Mutational analysis of a minibinder against a SnoaL-like domain protein

Target, a SnoaL-like domain protein from Hyphomicrobiales: MQLTSPIEAYFAADRGTDRVALTSSFAADAVVKDEGAVHTGHEEILAWRLSSTEKYADLVTEPIEQILDGDRVIVRCKVSGDFPSSPVVLDFAFTLADQKINLLEIH

Starting binder, 81 residues: SYKFRGHRMKVKLENFDDYERYLRFMMRVFRKRLEEFEKSKDPEERLDLIYMMLDVLYNVVYNTIKFIKYLRERGLLGEGQ

This is the structural model for those sequences.
Amino acid sequence: MQLTSPIEAYFAADRGTDRVALTSSFAADAVVKDEGAVHTGHEEILAWRLSSTEKYADLVTEPIEQILDGDRVIVRCKVSGDFPSSPVVLDFAFTLADQKINLLEIH
Amino acid sequence: SYKFRGHRMKVKLENFDDYERYLRFMMRVFRKRLEEFEKSKDPEERLDLIYMMLDVLYNVVYNTIKFIKYLRERGLLGEGQ
């Protein structure tokens, strides 16, 4: 599966050891909406990712399917970890602007 | 077939923000299994999904008790201590 360039960068950075590089895939005023919380801008988005990896053991996010709809890209991800009934499939809905991620909603 | 594991998820809950995020994540997992259950017509699959949902709820109860104990040990539960 070939992902759109900023989305590919998001997943590559998420898998790697350089989580600071993660923010380069997002617009400066980008928003992440996850688990009922809203994270705005690079600092809050980075904090959101670092907090998640600190609190939950062995989380792995694997993109398995992509649906393109104009500026909106929905990536179905297999999320696995030590939680009961792992894995679970979650939808990562990316909205792109100027070749950057402007909005990410996880459902 | 799914086997109920009684498995305890390793999660570090040190404040109410940690606990709320944990609850929202576990509710998300639960809701995904419920949606699959409502669509399934296969009795064996439906039973597996029920066990998955029970396993999620068991984990939530276990970690809630653990979180309450953590708060008590640190004097964070007001007059109930």

The site comprised three stretches of the target: D34 to G36, which is acidic; S51 to Y56, which includes K55; and D82 to L90, which includes the nonpolar F83, P84 and V88. The binder met them with its N-terminal loop and two helices. All structures and outcomes here were computed, and binding was never measured. Each candidate was made from, and compared with, the current lead, initially the starting binder. Residues belong to the binder unless labelled as the target's.

The first candidate combined M9Y and N59H. In the loop, M9 had rested against target Y56, D82, F83 and P84, while N59 in helix 2 touched target P84. When both mutations were introduced, the predicted complex was weaker. Y9 and H59 kept these contacts except that with target Y56, and the salt bridges from E14 to target K55 and from R21 to target E35 disappeared. The rings may have shifted the fit, but neither could be singled out.

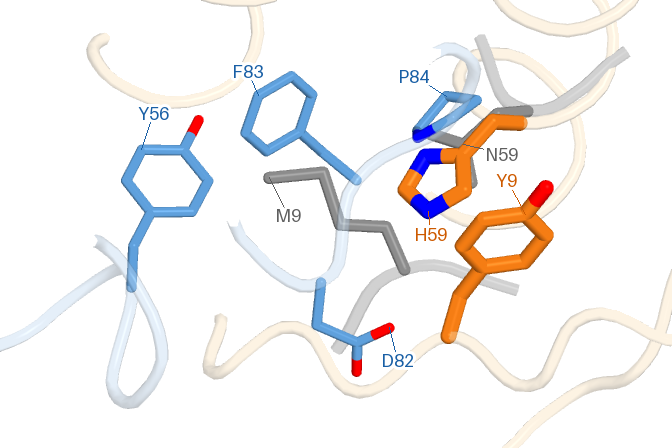
M9Y and N59H beside target Y56, D82, F83 and P84, with old side chains gray, new ones orange and target residues blue. Each close-up shows one of several predicted models, with close polar atoms joined by dashes; the text follows the consensus of the predictions, so the two can differ.

The next candidate paired F25V, at a helix 1 residue lying against target F83, with N59H beside target P84. This binder was predicted to bind far more weakly than the current lead. It could not be placed reliably on the target. Valine plausibly lacked the reach to replace an aromatic ring against target F83.

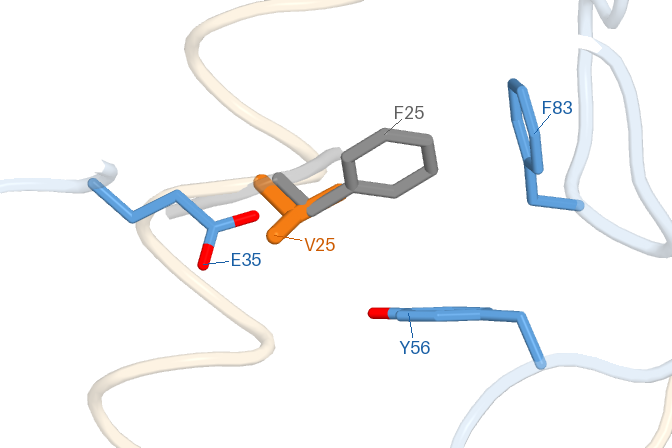
F25V with target E35, Y56 and F83.

R28G removed a helix 1 side chain that had formed a salt bridge with target D34 and leaned on target L90, while L47I altered a helix 2 residue with no lasting target contact. On this prediction, the pair would weaken binding. G28 only grazed target E35, I47 stayed clear of the interface, and R21 lost its salt bridge. Glycine probably cost both the charge pairing and the packing that arginine had supplied.

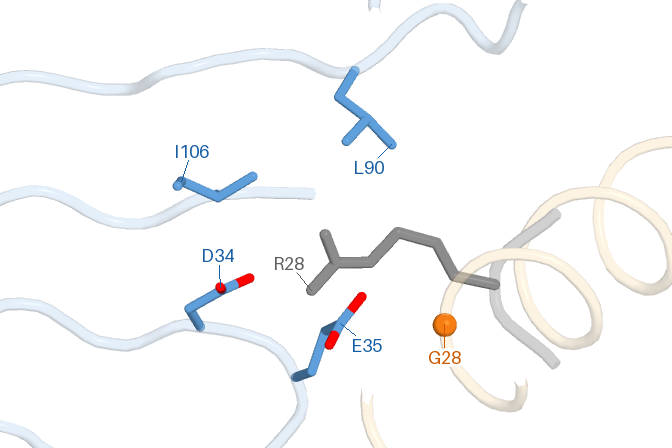
R28G with target D34, E35, L90 and I106.

M9F changed the loop residue touching target Y56 and D82 to P84. It came with R21H in helix 1, where arginine had paired with target E35 and hydrogen-bonded to target S51 and S52. The variant's modelled engagement with the target faded sharply. No dependable binding geometry emerged, so a poor fit of either ring remained a conjecture.

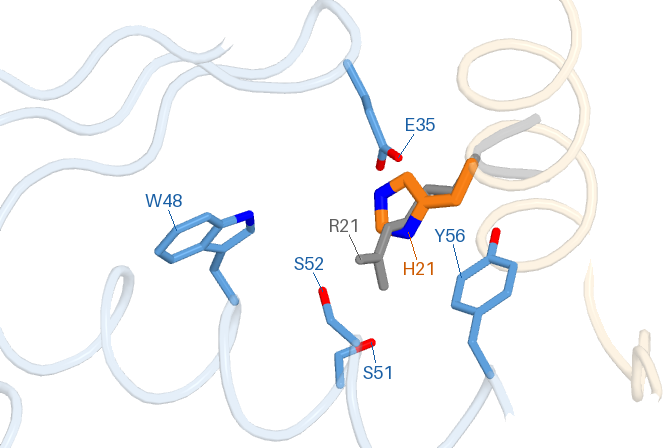
R21H overlaid on the lead's pose, with target E35, W48, S51, S52 and Y56.

V29T and D55I altered a helix 1 contact with target F83 and a helix 2 contact with target P84, respectively. The calculation suggested much poorer binding. The arrangement of the complex was uncertain. Threonine may have put a hydroxyl into a nonpolar contact, and the branched isoleucine may have fitted badly where aspartate had been.

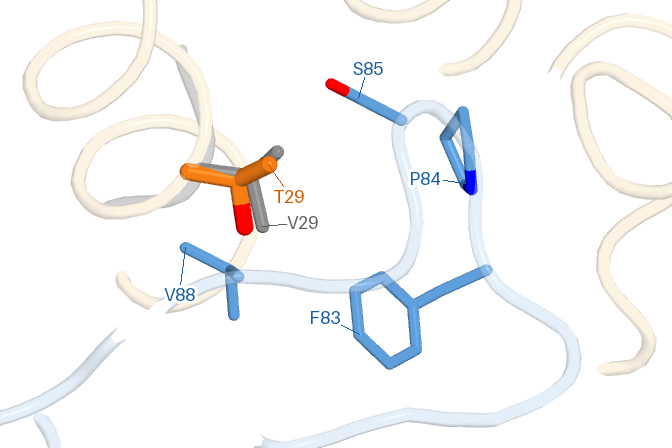
V29T with target F83, P84, S85 and V88.

D55I, beside target P84, was also combined with E14M, at a loop glutamate that had paired with target K55. These mutations were expected to leave the binder far less able to bind. New contacts could not be assigned. The second poor result with D55I cast suspicion on it, although it was not tested alone.

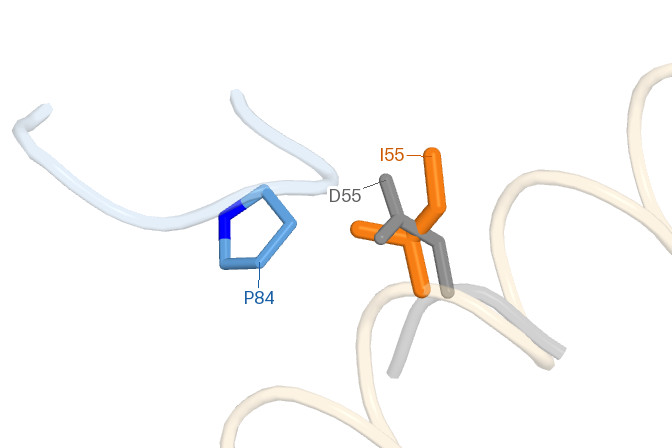
D55I with target P84.

Another candidate joined R21H, at the arginine contacting target E35, S51 and S52, with D55M next to target P84. With both introduced, the modelled complex was much weaker. It had no well-defined orientation. Each position had already figured in a large predicted loss, so either the histidine or removal of the aspartate could have been responsible.

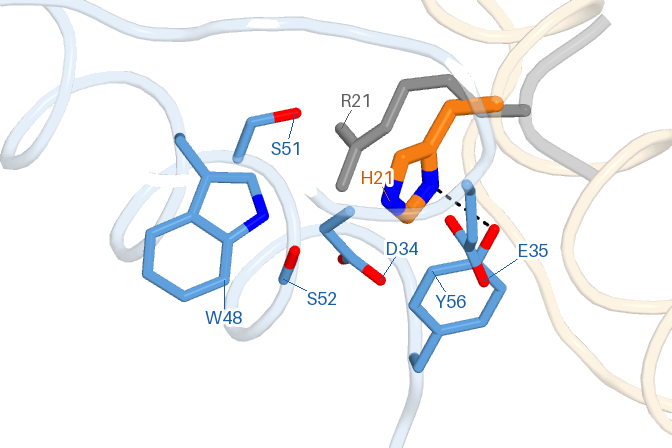
R21H with target D34, E35, W48, S51, S52 and Y56.

F25M replaced the ring against target F83, and R33G removed a helix 1 arginine that had hydrogen-bonded to target S85 and P87 and touched target V88. This binder was computed to bind more weakly than the current lead. M25 reached target E35, Y56 and F83, but G33 made no stable contact. Both salt bridges to target K55 were lost, and R21 came close to that like charge. Methionine seemed a passable nonpolar substitute, making the missing hydrogen bonds at position 33 a plausible cause.

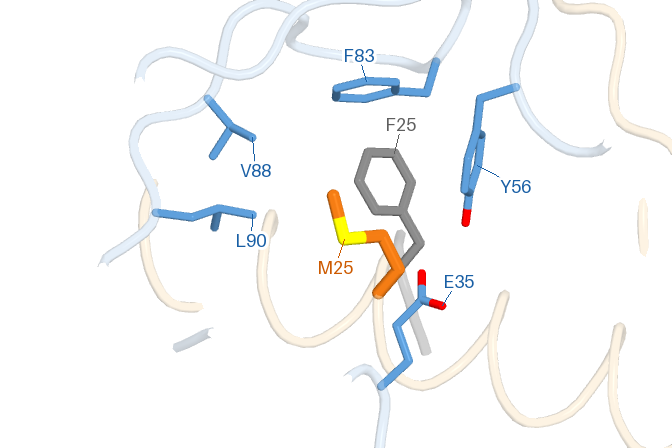
F25M with target E35, Y56, F83, V88 and L90.

R28H changed the arginine contacting target D34 and L90, and V56K changed a helix 2 valine resting on target P84. According to the prediction, they would make binding far weaker. No trustworthy placement was obtained. Histidine, shorter and mostly neutral, would be a poor partner for aspartate, and lysine would bring a charge against the nonpolar proline ring.

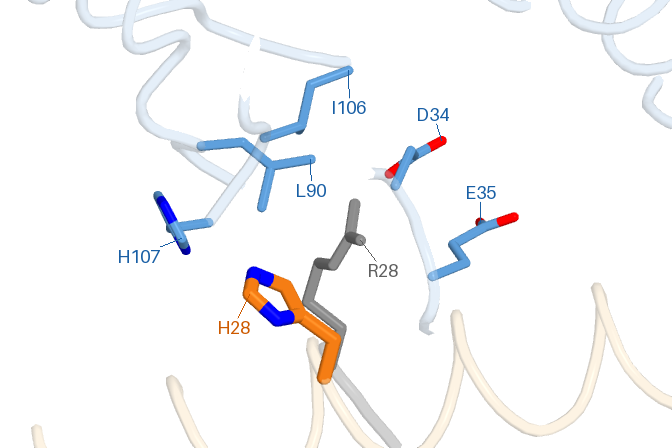
R28H overlaid on the lead's pose, with target D34, E35, L90, I106 and H107.

V11H, at a loop valine touching target Y56, was combined with D55M beside target P84. Predicted engagement with the target fell steeply. The binder's position was unresolved. A polar ring may have suited target Y56 less well than valine, though the result also matched every earlier replacement of D55.

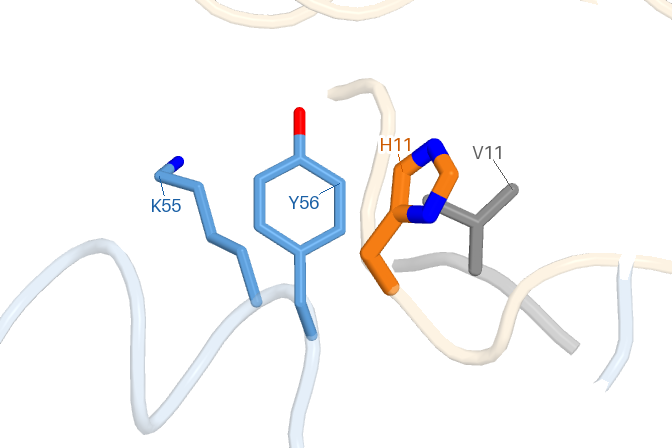
V11H with target K55 and Y56.

R24N and F25K altered neighbours in helix 1. R24 had lain along target E35 and G36, hydrogen-bonding to the backbone of the former, and F25 had met target F83. Modelling suggested far poorer binding. It yielded no credible set of contacts. Burying a lysine against target F83 would probably be costly, and the shorter asparagine may have added to the loss.

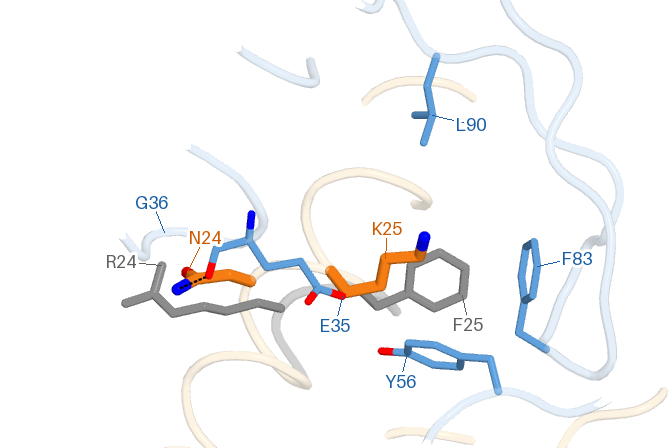
F25K and R24N with target E35, G36, Y56, F83 and L90.

G6R added an arginine at a loop position without persistent target contact, while R28G removed the one contacting target D34 and L90. The variant was predicted to be much less able to bind. Unlike the earlier R28G candidate, it found no convincing position. Losing the flexible loop glycine may have compounded the loss of R28.

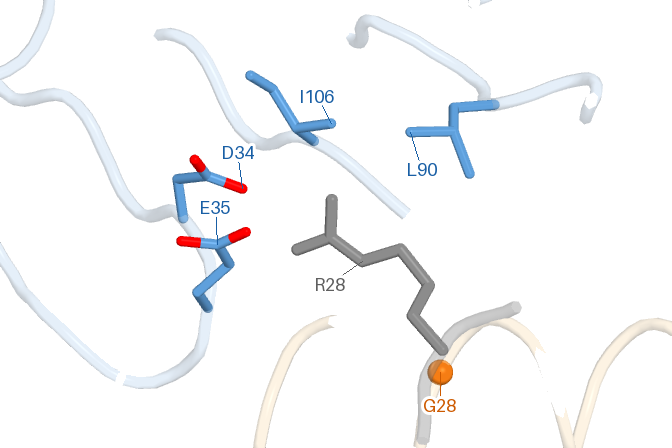
R28G overlaid on the lead's pose, with target D34, E35, L90 and I106.

V11E changed the valine against target Y56, and D18W changed a helix 1 aspartate that had formed a salt bridge with target K55. When these were introduced, the computed complex was far weaker. Its geometry was too uncertain to interpret. A charge at a nonpolar contact and a bulky ring in place of a charge partner were both plausible liabilities.

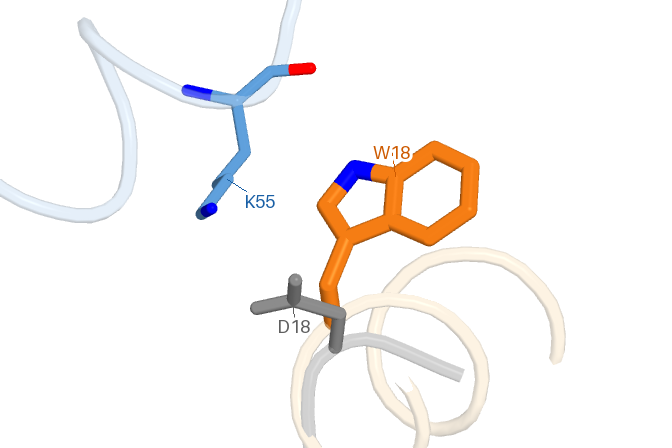
D18W overlaid on the lead's pose, with target K55.

R33D reversed the charge of the residue contacting target S85, P87 and V88, and M52Y enlarged a helix 2 residue touching target S85. This binder was expected to bind much more weakly than the current lead. No reliable complex was obtained. Aspartate cannot donate hydrogen bonds to backbone carbonyls as arginine does, which may explain the loss, although tyrosine could also have crowded target S85.

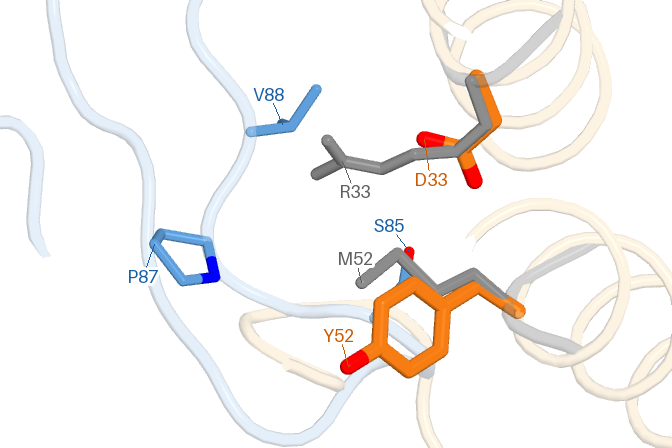
R33D and M52Y overlaid on the lead's pose, with target S85, P87 and V88.

Y2F removed the hydroxyl from a loop residue lying against target S85, and I65V shortened a helix 2 residue with no consistent target contact. On this prediction, binding would be far weaker. The binding mode was undetermined, and the starting contacts did not explain so large an effect. The hydroxyl, or packing within the binder, may have mattered.

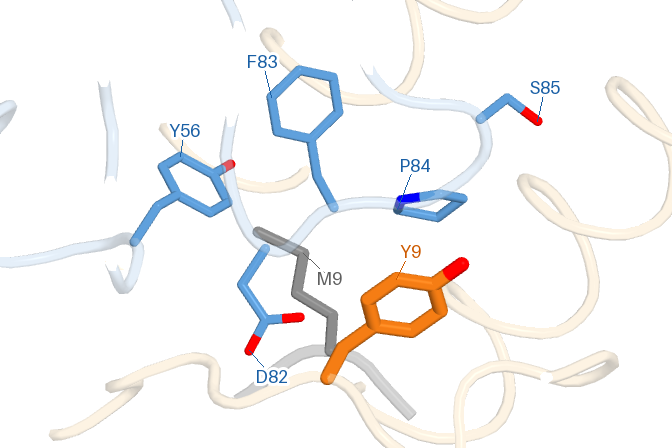
Y2F overlaid on the lead's pose, with target D82, F83, P84 and S85.

M9Y, at the methionine touching target Y56 and D82 to P84, was next paired with R24H, at the arginine along target E35 and G36. The variant's engagement with the target was predicted to fade. Y9 again contacted target D82 to P84, and H24 kept its packing but lost the backbone hydrogen bond. E14 and R21 lost their salt bridges, and R21 its bond to target S52. New contacts from F25 and M52 apparently did not compensate.

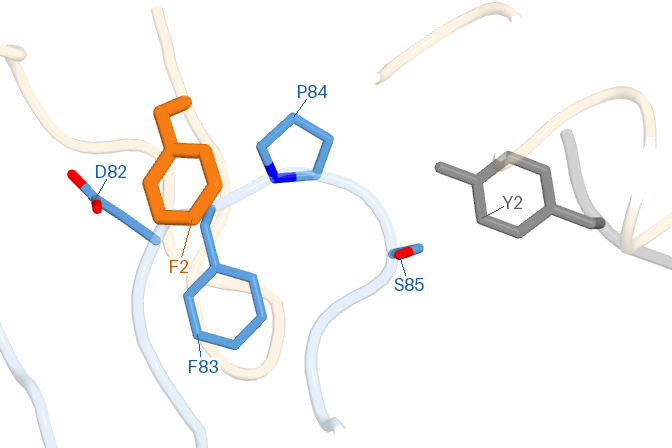
M9Y with target Y56, D82, F83, P84 and S85.

R21Q and R33K replaced two helix 1 arginines, the first contacting target E35, S51 and S52 and the second target S85, P87 and V88. The calculation suggested better binding, and this candidate became the current lead. Q21 hydrogen-bonded to target K55, while K33 kept the bonds to the backbone of target S85 and P87. Y22 and F25 gained contact with target Y56 as M9 lost it, and V11 reached target K55. The E14 salt bridge and a backbone hydrogen bond between K10 and target D82 were lost. Neutral glutamine may have suited the neighbourhood of target K55 better than arginine, but neither mutation was isolated.

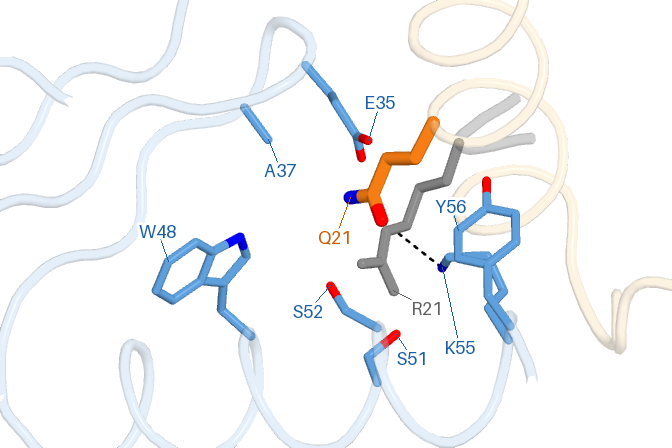
R21Q with target E35, A37, W48, S51, S52, K55 and Y56.

M9Y and R74N were made in the lead carrying Q21 and K33. Here M9 had touched target D82, F83 and P84, and R74 in helix 2 had no sustained target contact. The pair was predicted to leave the binder far better able to bind, and both were kept. Y9 retained the same partners, and N74 stayed off the interface. R5 gained a salt bridge with target D82, and K10 regained its backbone bond to that residue and touched target A57, while V11 left target K55. Tyrosine may have settled the loop more favorably once helix 1 covered target Y56, although an indirect effect of R74N could not be excluded.

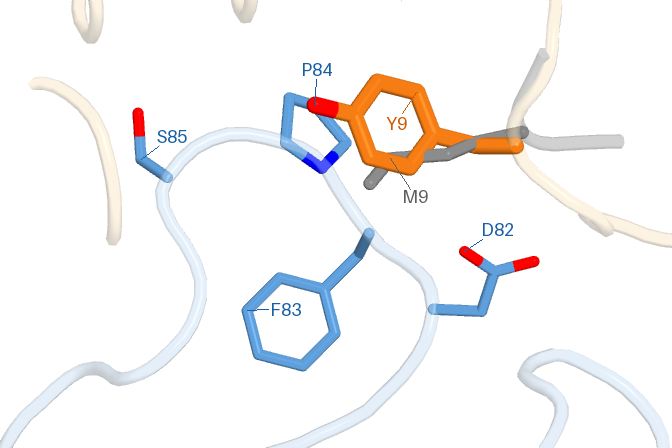
M9Y with target D82, F83, P84 and S85.

The best design overall carried M9Y, R21Q, R33K and R74N. Its predicted binding was far better than that of the starting binder, and its interface was modelled with confidence.

Final binder: SYKFRGHRYKVKLENFDDYEQYLRFMMRVFRKKLEEFEKSKDPEERLDLIYMMLDVLYNVVYNTIKFIKYLRENGLLGEGQ

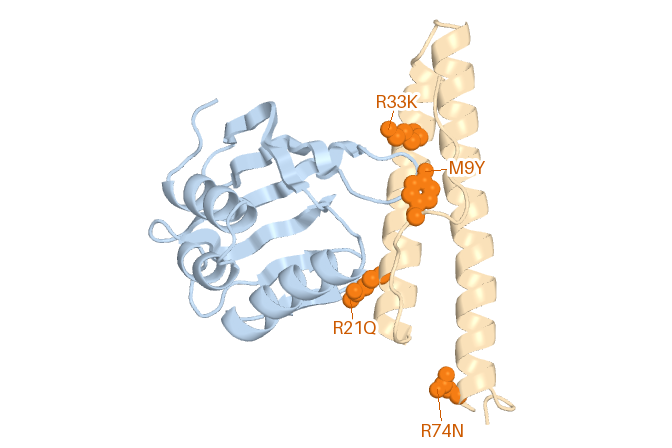
The whole final complex, with the target pale blue, the binder pale orange and side chains differing from the start as orange spheres.

Taken together, the predictions favored a nonpolar centre, with F25, M26 and V29 around target F83, Y9 and V56 against target P84, and V11, Y22 and F25 against target Y56. Around it they favored complementary charges: R28 for target D34, R5 for target D82 and D18 for target K55. Position 21 was best served by a neutral amide bonding to target K55, and position 33 by a long, positively charged donor reaching the backbone of target S85 and P87. The original salt bridges from E14 and R21 appeared dispensable.

The predictions disfavored candidates that shortened position 28 or 33, placed histidine at 21, put a small or charged residue at 25, added polarity at 11, 29 or 56, or made D55 hydrophobic. Because mutations came in pairs, these preferences remained inferences. Context also mattered: tyrosine at position 9 accompanied weaker predicted binding twice in the starting background, and a large predicted gain alongside Q21, K33 and N74.